# Editing a minibinder against 3-dehydroquinate dehydratase

The target is 3-dehydroquinate dehydratase: MLLIINGPNLNRLGLREPGVYGLQTIEDLERQCETWGAELGEPVTCRQSNFEGQILEWVHEAQEQGFGGIVINPGALTHYSYALRDAIASQPLPVVEVHISNVDAREEFRHTSVTAAVCRGKISGLGFVGYRLAMEYLTELEG

The starting binder is: RIYDINNEEDQDEIFDEMIEILAENGFDIEEVLNDIEKFDILSDAVFESIYFQEFGPEYVLEELR

Modelled complex:
Amino acid sequence: MLLIINGPNLNRLGLREPGVYGLQTIEDLERQCETWGAELGEPVTCRQSNFEGQILEWVHEAQEQGFGGIVINPGALTHYSYALRDAIASQPLPVVEVHISNVDAREEFRHTSVTAAVCRGKISGLGFVGYRLAMEYLTELEG
Amino acid sequence: RIYDINNEEDQDEIFDEMIEILAENGFDIEEVLNDIEKFDILSDAVFESIYFQEFGPEYVLEELR
Repeated sequence: MLLIINGPNLNRLGLREPGVYGLQTIEDLERQCETWGAELGEPVTCRQSNFEGQILEWVHEAQEQGFGGIVINPGALTHYSYALRDAIASQPLPVVEVHISNVDAREEFRHTSVTAAVCRGKISGLGFVGYRLAMEYLTELEG
Repeated sequence: RIYDINNEEDQDEIFDEMIEILAENGFDIEEVLNDIEKFDILSDAVFESIYFQEFGPEYVLEELR
């Protein structure tokens, strides 16, 4: 069982008026992750918060809630949150960090993730597929 | 004023102010919200404005250009 965590502002992704372009919302991502989880034989739970403290609690509680791994898109927290880094480091589940966009194509200070240093790895710039790749890795790691 | 990152209304206010400024400067808001690279620029600016207590629309305007 995998936990998918999406961080700040990802709830605002996509159109304010659904149906104008292909839907690329957080809800579409969550449904896609559920579909990929079913294909991999690995149930998923998807959570999103704009609040650092809520994300910290989810990371701390994941093992007790029966999860075997975490896929996290920390948003901007990736550059600043040593609290999230410490939360990831303090628990035993493998964590894979993902970013939908290519953070290496932005300004140089965006190339550094303080959270990735304590994750198993980081996938960046591959769109929603990055979540599937992280899920495949974590599923095989358990296997 | 002082914004609280743990207050949903404050986060929404900053996001809406950024959107308004982008619209006033000729950006297509639907395009920004539906292009992941442009969205990340906006999203980071919203988060950082509250996190550092510094409203900074000039950064997002420059990066989107």

All structures and binding outcomes here are computed predictions, not measurements.

## Mutant 1: Ile36→Phe

Ile36, in the binder's third helix, rests against target Ile100 and Ser101. Is Ile36→Phe predicted to give a stronger binder, a weaker binder or no change?

Prediction: A stronger binder. Phe36 keeps target Ile100 and trades Ser101 for Leu13, Gln24, Gly127 and Phe128. The larger ring probably fills this mostly nonpolar patch better. This mutant becomes the parent, the design on which further edits are made.

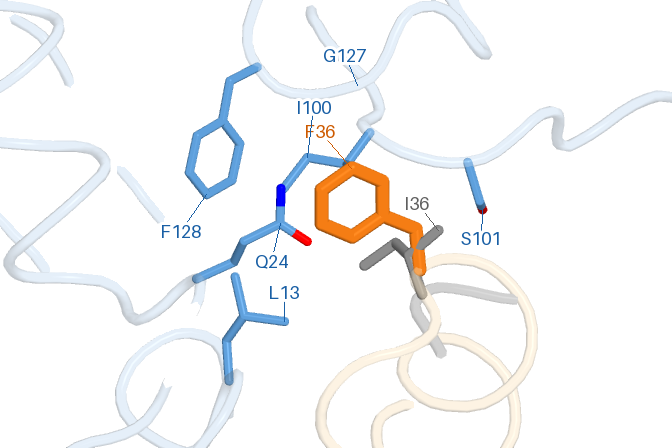
Ile36→Phe, with the old side chain gray, the new one orange, and target Leu13, Gln24, Ile100, Ser101, Gly127 and Phe128 blue. Each close-up shows one of several predicted models, with close polar atoms joined by dashes; some don't hold up in repeat predictions, and the text doesn't count them.

## Mutant 2: Ile41→Asn

Binder Ile41, also in helix 3, lies against target Arg106. Is modelled complex formation favoured or disfavoured by Ile41→Asn?

Prediction: Strongly disfavoured, with no reliable placement of the binder. Polar asparagine may be a poor partner for arginine's hydrocarbon stem. The parent stays.

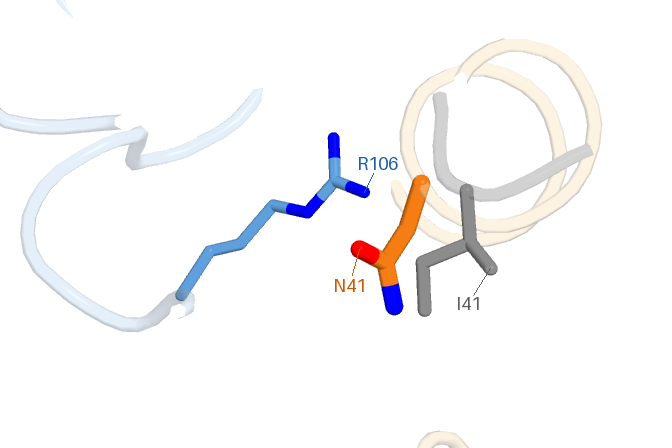
Ile41→Asn, overlaid on the parent's pose beside target Arg106.

## Mutant 3: Glu48→Asp

Binder Glu48, in helix 3, touches and hydrogen-bonds to target Tyr80 and forms a salt bridge with Arg110. Is Glu48→Asp expected to increase affinity?

Prediction: No; a decrease is expected, so Glu48 stays. Aspartate keeps the same interactions, and the contacts do not readily explain the loss. Its shorter reach may strain their geometry.

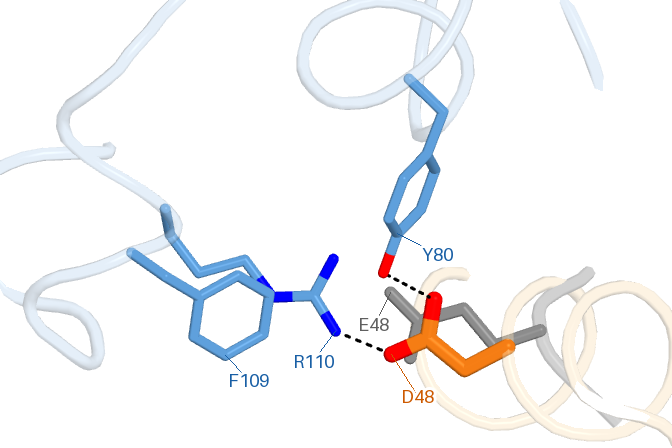
Glu48→Asp with target Tyr80, Phe109 and Arg110.

## Mutant 4: Glu48→Pro

The parent's Glu48 engages target Tyr80 and Arg110. Should we expect Glu48→Pro to leave binding intact, or change it?

Prediction: Change it, much for the worse. No trustworthy complex emerges, and the edit is dropped. Proline cannot form the salt bridge and, lacking a backbone NH, probably disturbs the helix.

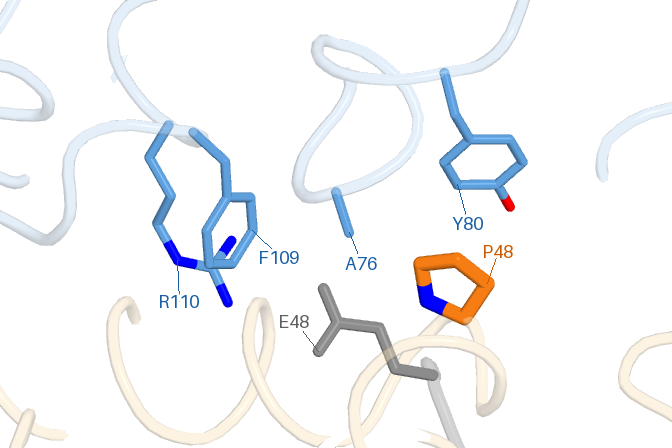
Glu48→Pro with target Ala76, Tyr80, Phe109 and Arg110.

## Mutant 5: Phe15→Glu and Asp44→Met

Binder Phe15, in helix 1, leans on target Arg12, while binder Asp44, in helix 3, forms salt bridges with target Arg106 and Arg110. Which way do Phe15→Glu and Asp44→Met together shift predicted affinity?

Prediction: Sharply downward, leaving the binder's position uncertain. Lost ring packing, lost charge pairing or both could be responsible. Neither edit is kept.

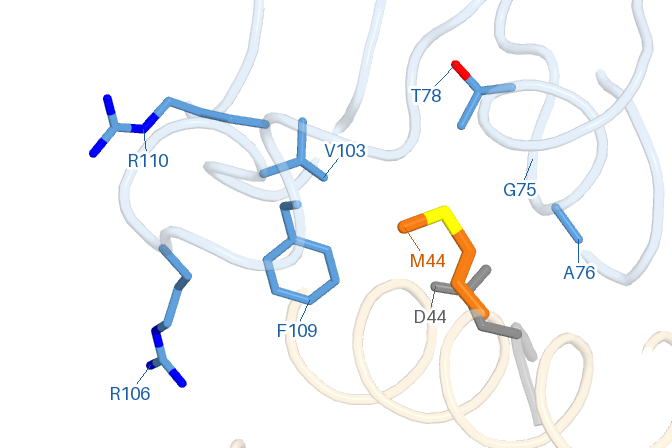
Asp44→Met with target residues including Ala76, Arg106 and Arg110.

## Mutant 6: Phe15→Gln

Here only binder Phe15, the ring against target Arg12, changes. Is the Phe15→Gln mutant predicted to hold onto the target as well as the parent?

Prediction: No, it holds on less well, and its contacts cannot be assigned with confidence. A flexible amide probably cannot replace the flat aromatic face offered to the arginine. Phe15 stays.

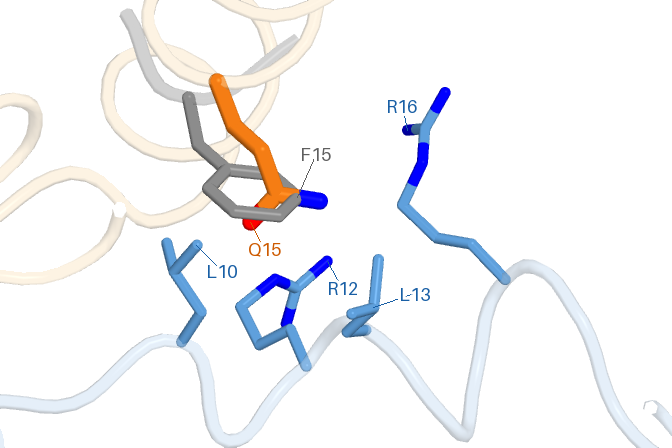
Phe15→Gln with target Leu10, Arg12, Leu13 and Arg16.

## Mutant 7: Glu48→Gln

Binder Glu48 hydrogen-bonds to target Tyr80 and pairs its charge with Arg110. In which predicted bin does Glu48→Gln belong: stronger binder, weaker binder or no change?

Prediction: Weaker binder, with no dependable pose. Glutamine has glutamate's length but is neutral, which suggests that the charge matters. The parent is retained.

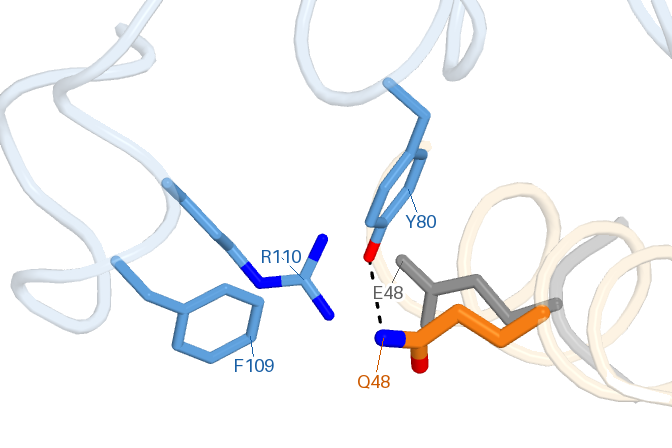
Glu48→Gln with target Tyr80, Phe109 and Arg110.

## Mutant 8: Ile5→Leu

Ile5, in a binder loop, only grazes target Phe51. Does Ile5→Leu favour or disfavour modelled complex formation?

Prediction: Neither; formation is about the same. Leu5 brushes target Asn50 and Phe51, and exchanging similar side chains at the rim probably matters little. The parent keeps Ile5.

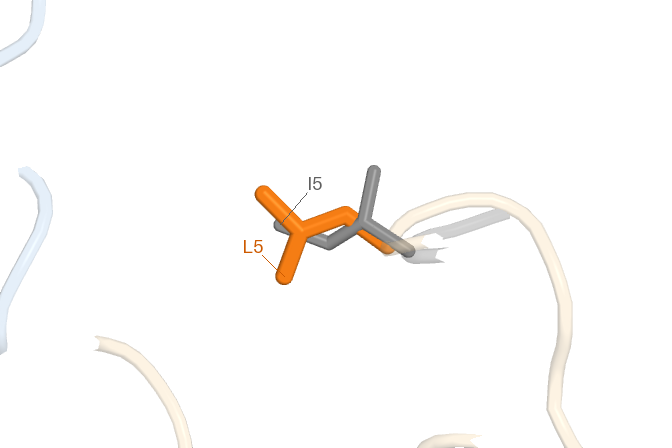
Ile5→Leu, with no target residue near enough to be drawn.

## Mutant 9: Ile19→Leu and Tyr51→Arg

Binder Ile19, in helix 1, makes no lasting target contact, while binder Tyr51, in helix 3, sits against target Tyr80. Are Ile19→Leu and Tyr51→Arg together expected to increase affinity?

Prediction: Yes, an increase is expected, and both edits enter the parent. Leu19 lightly touches target Arg12, and Arg51 skims target Glu52 and Tyr80. Binder Asp16 gains a salt bridge to target Arg12, and binder Phe15 and Ser43 gain contacts with target Asn9. These indirect gains may explain the result, but neither edit can be credited alone.

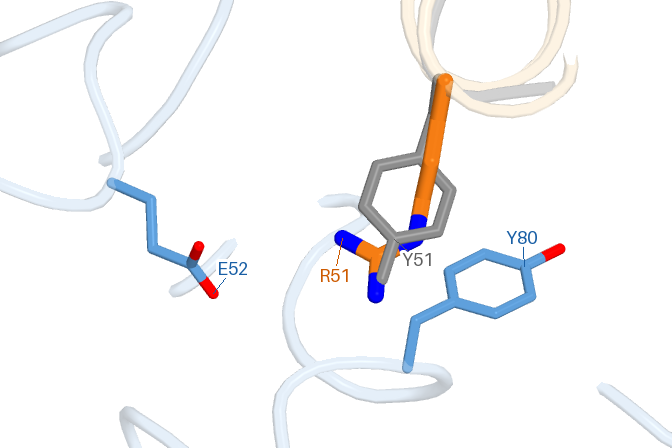
Tyr51→Arg with target Glu52 and Tyr80.

## Mutant 10: Ser43→Leu

Binder Ser43, in helix 3, hydrogen-bonds to target Asn9 and the backbone of Pro8. Should we expect binding to stay intact with Ser43→Leu, or to change?

Prediction: To change, greatly for the worse, with no convincing docked arrangement. Leucine lacks the hydroxyl and is probably too bulky for this polar spot. Ser43 stays.

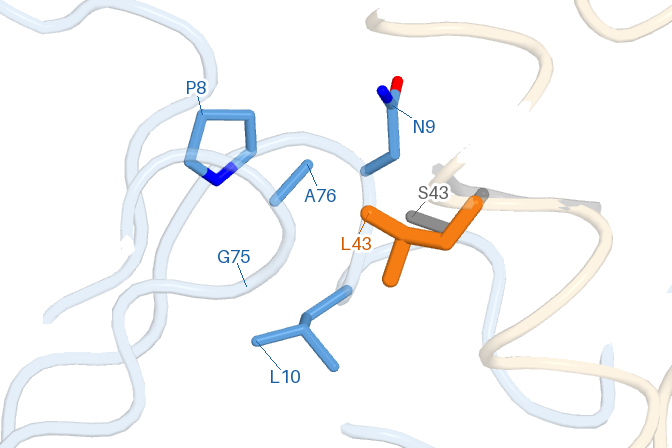
Ser43→Leu with target Pro8, Asn9, Leu10, Gly75 and Ala76.

## Mutant 11: Asn6→Val and Phe15→Asp

The binder's loop residue Asn6 just reaches target Phe51, and binder Phe15 rests on target Asn9 and Arg12. In which direction do Asn6→Val and Phe15→Asp move predicted affinity?

Prediction: Downward; affinity likely drops steeply, and the pose is unresolved. Losing the ring is a plausible cause, as in mutant 6, though Val6 may contribute. Both edits are discarded.

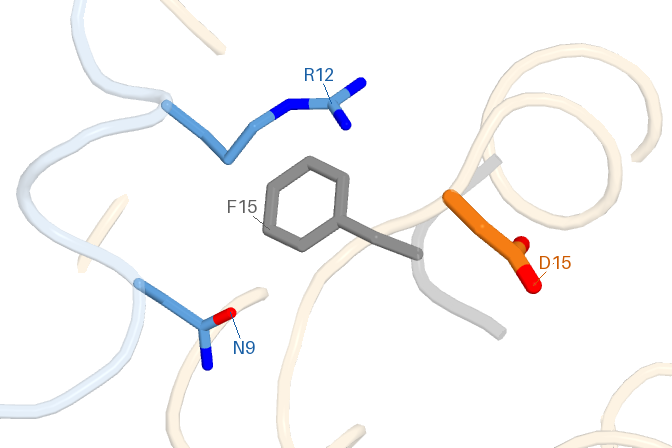
Phe15→Asp with target Asn9 and Arg12.

## Mutant 12: Leu19→Tyr

The parent's Leu19 makes only glancing contact with target Arg12. Is the Leu19→Tyr mutant expected to hold on as well as before?

Prediction: No, it holds on far less well and cannot be placed reliably. The old contact seems too slight to explain this; tyrosine may crowd the interface or the binder's own fold. Leu19 stays.

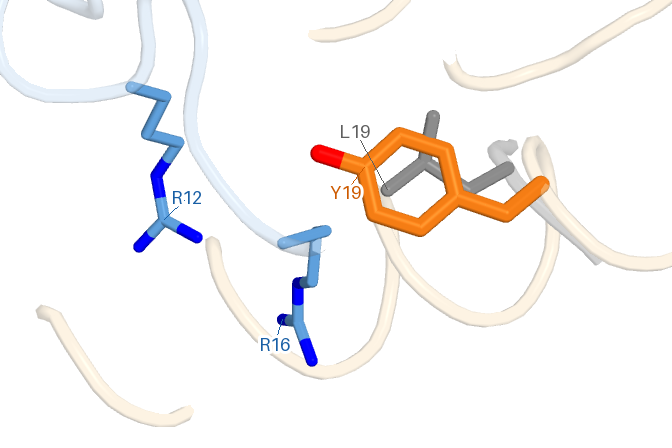
Leu19→Tyr with target Arg12 and Arg16.

## Mutant 13: Glu63→Asp

Binder Glu63, in helix 4, forms a salt bridge with target Arg106 near the like-charged Glu107. Is Glu63→Asp predicted to make binding stronger, weaker or no different?

Prediction: Much weaker, so Glu63 stays. Asp63 loses the bridge and touches target Glu107, while binder Ser43 loses its hydrogen bond to target Pro8. The shorter acid may suffer repulsion without a compensating attraction.

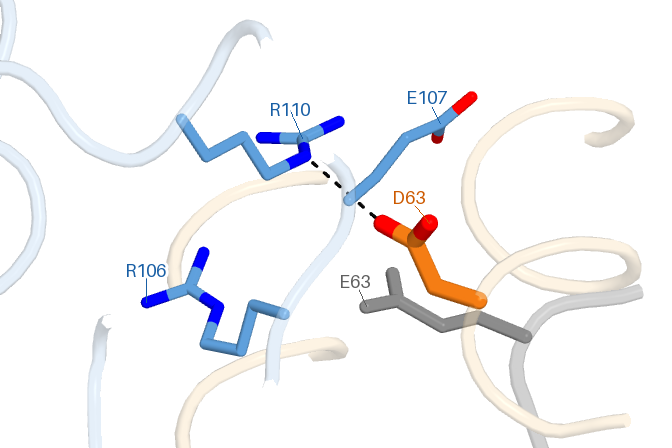
Glu63→Asp with target Arg106, Glu107 and Arg110.

## Mutant 14: Glu48→Leu

Binder Glu48 makes polar links to target Tyr80 and Arg110. Is computed complex formation favoured or disfavoured by Glu48→Leu?

Prediction: Disfavoured. Leu48 nestles against target Ala76, Tyr80 and Phe109, but the polar links disappear, as does binder Glu63's bridge to target Arg106. Nonpolar packing apparently does not repay the loss, and the parent stays.

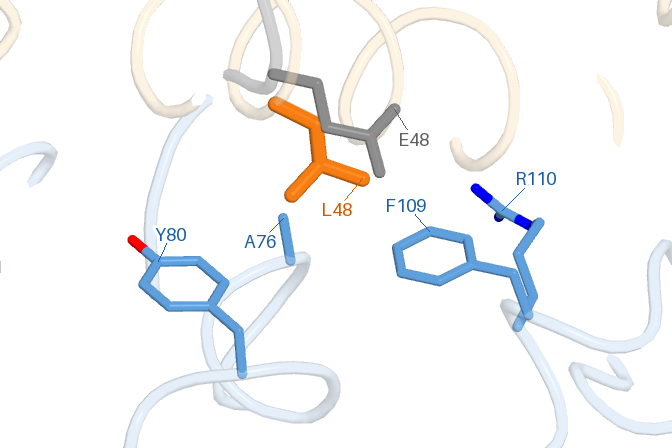
Glu48→Leu with target Ala76, Tyr80, Phe109 and Arg110.

## Mutant 15: Phe39→Met

Binder Phe39, in helix 3, presses against target Asn9, Leu10, Arg12 and Leu13. Is Phe39→Met expected to raise affinity?

Prediction: No; a large decrease is expected, with no well-defined complex. Methionine is also nonpolar, but probably too slender and flexible to stand in for the ring. Phe39 stays.

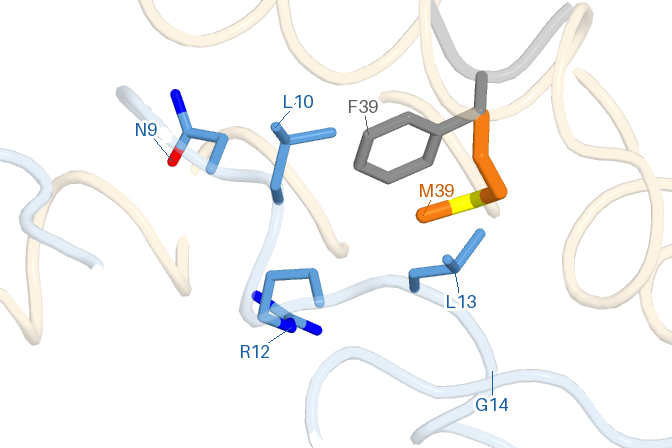
Phe39→Met with target Asn9, Leu10, Arg12, Leu13 and Gly14.

## Mutant 16: Asp40→Tyr

Binder Asp40, in helix 3, hydrogen-bonds to the side chain and backbone of target Ser101. Should we expect Asp40→Tyr to preserve binding, or change it?

Prediction: Change it, much for the worse, leaving the new contacts uncertain. Tyrosine probably cannot fit where the compact carboxylate accepts hydrogen bonds. The edit is dropped.

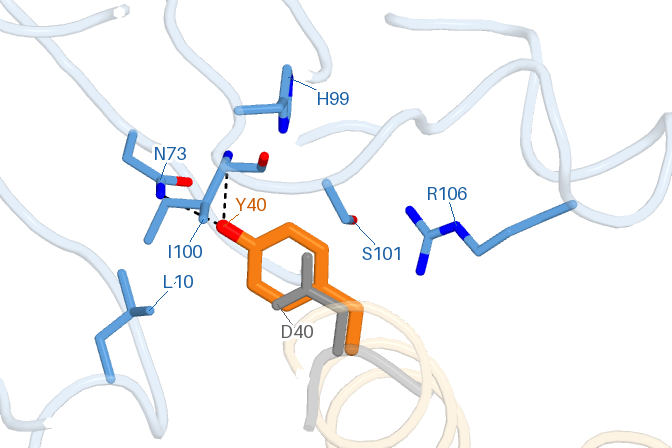
Asp40→Tyr with target residues including Ile100, Ser101 and Arg106.

## Mutant 17: Gln11→Trp

Binder Gln11, in helix 1, hydrogen-bonds to the backbone of target Asn50. Which way does Gln11→Trp shift predicted affinity?

Prediction: Upward, by a large margin, and this mutant becomes the parent. Trp11 lies across target Pro8, Asn9 and Asn50, where its broad ring probably outweighs the lost hydrogen bond. Binder Asn34 gains a backbone hydrogen bond to target Gln24, and binder Tyr59 gains hydrogen bonds to target Arg106 and Arg110. Binder Ser43 and Glu63 lose their respective bonds to target Pro8 and Arg106, so neither bond seems essential.

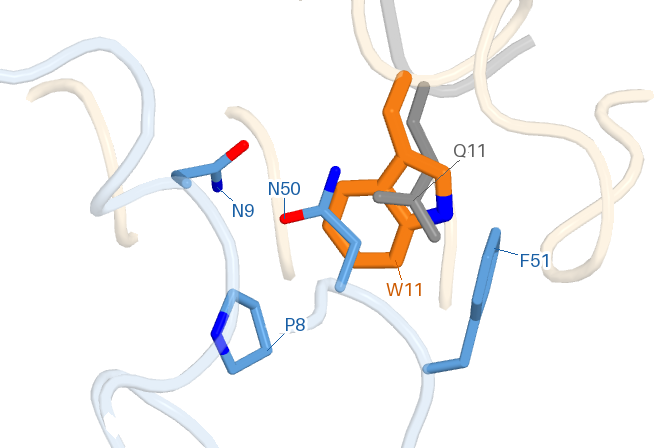
Gln11→Trp with target Pro8, Asn9, Asn50 and Phe51.

## Mutant 18: Asp44→Leu

Binder Asp44 pairs its charge with target Arg106 and Arg110. Is the Asp44→Leu mutant predicted to grip the target as well as the parent?

Prediction: No, it grips less well. Leu44 touches target Ala76 and Arg110, but the salt bridges vanish, and binder Ile41 and Tyr59 lose contacts with target Arg106. These arginines probably need an acidic partner, so Asp44 stays.

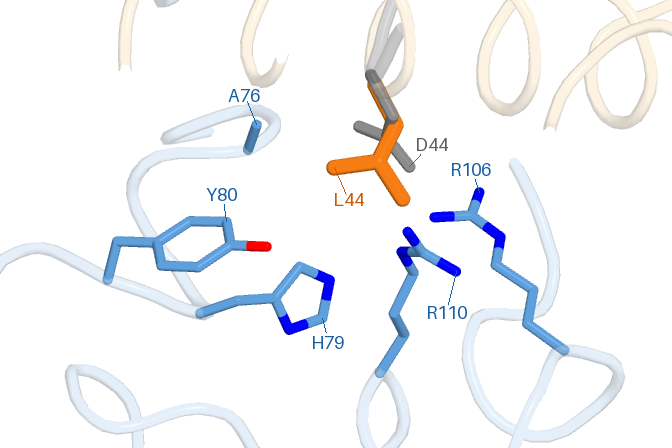
Asp44→Leu with target Ala76, His79, Tyr80, Arg106 and Arg110.

## Which design comes out best?

Mutant 17 carries Gln11→Trp, Ile19→Leu, Ile36→Phe and Tyr51→Arg. It is predicted to bind far better than the starting design, with a confidently modelled interface.

Its sequence is: RIYDINNEEDWDEIFDEMLEILAENGFDIEEVLNDFEKFDILSDAVFESIRFQEFGPEYVLEELR

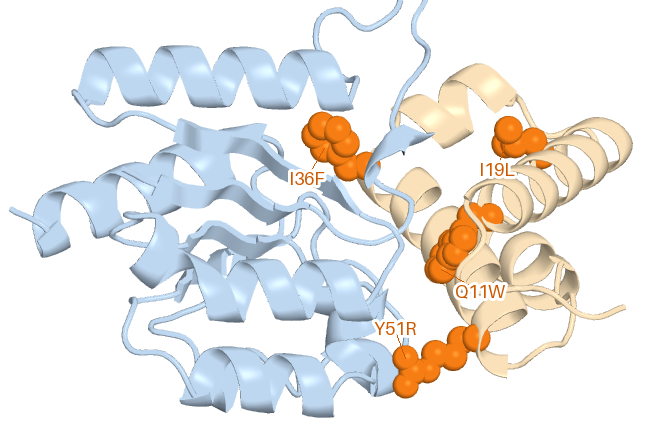
The whole final complex, with the target pale blue, the binder pale orange and the side chains that differ from the start as orange spheres.

## What does this target want from a binder?

The predictions favour an interface carried by binder helix 3, supported by helix 1. They prefer aromatic side chains at binder positions 11, 15, 36 and 39, which cover much of the target stretch from Pro8 to Leu13, along with Asn50, Ile100 and Phe128. Binder Phe47 and Phe52 also meet target Tyr80, though no mutant tests them.

At polar sites, the predictions favour small hydrogen-bonding residues: binder Asp40 for target Ser101, and binder Ser43 for target Asn9. Near target Arg106 and Arg110, they favour the binder acids Asp44, Glu48 and Glu63, alongside nonpolar Ile41. Binder Leu19 and Arg51 are supported only as a pair.

On the binder, the predictions argue against adding bulk at 19, 40 or 43, removing the rings at 15 or 39, neutralising 44 or 48, shortening the acids at 48 or 63, and placing asparagine at 41 or proline at 48.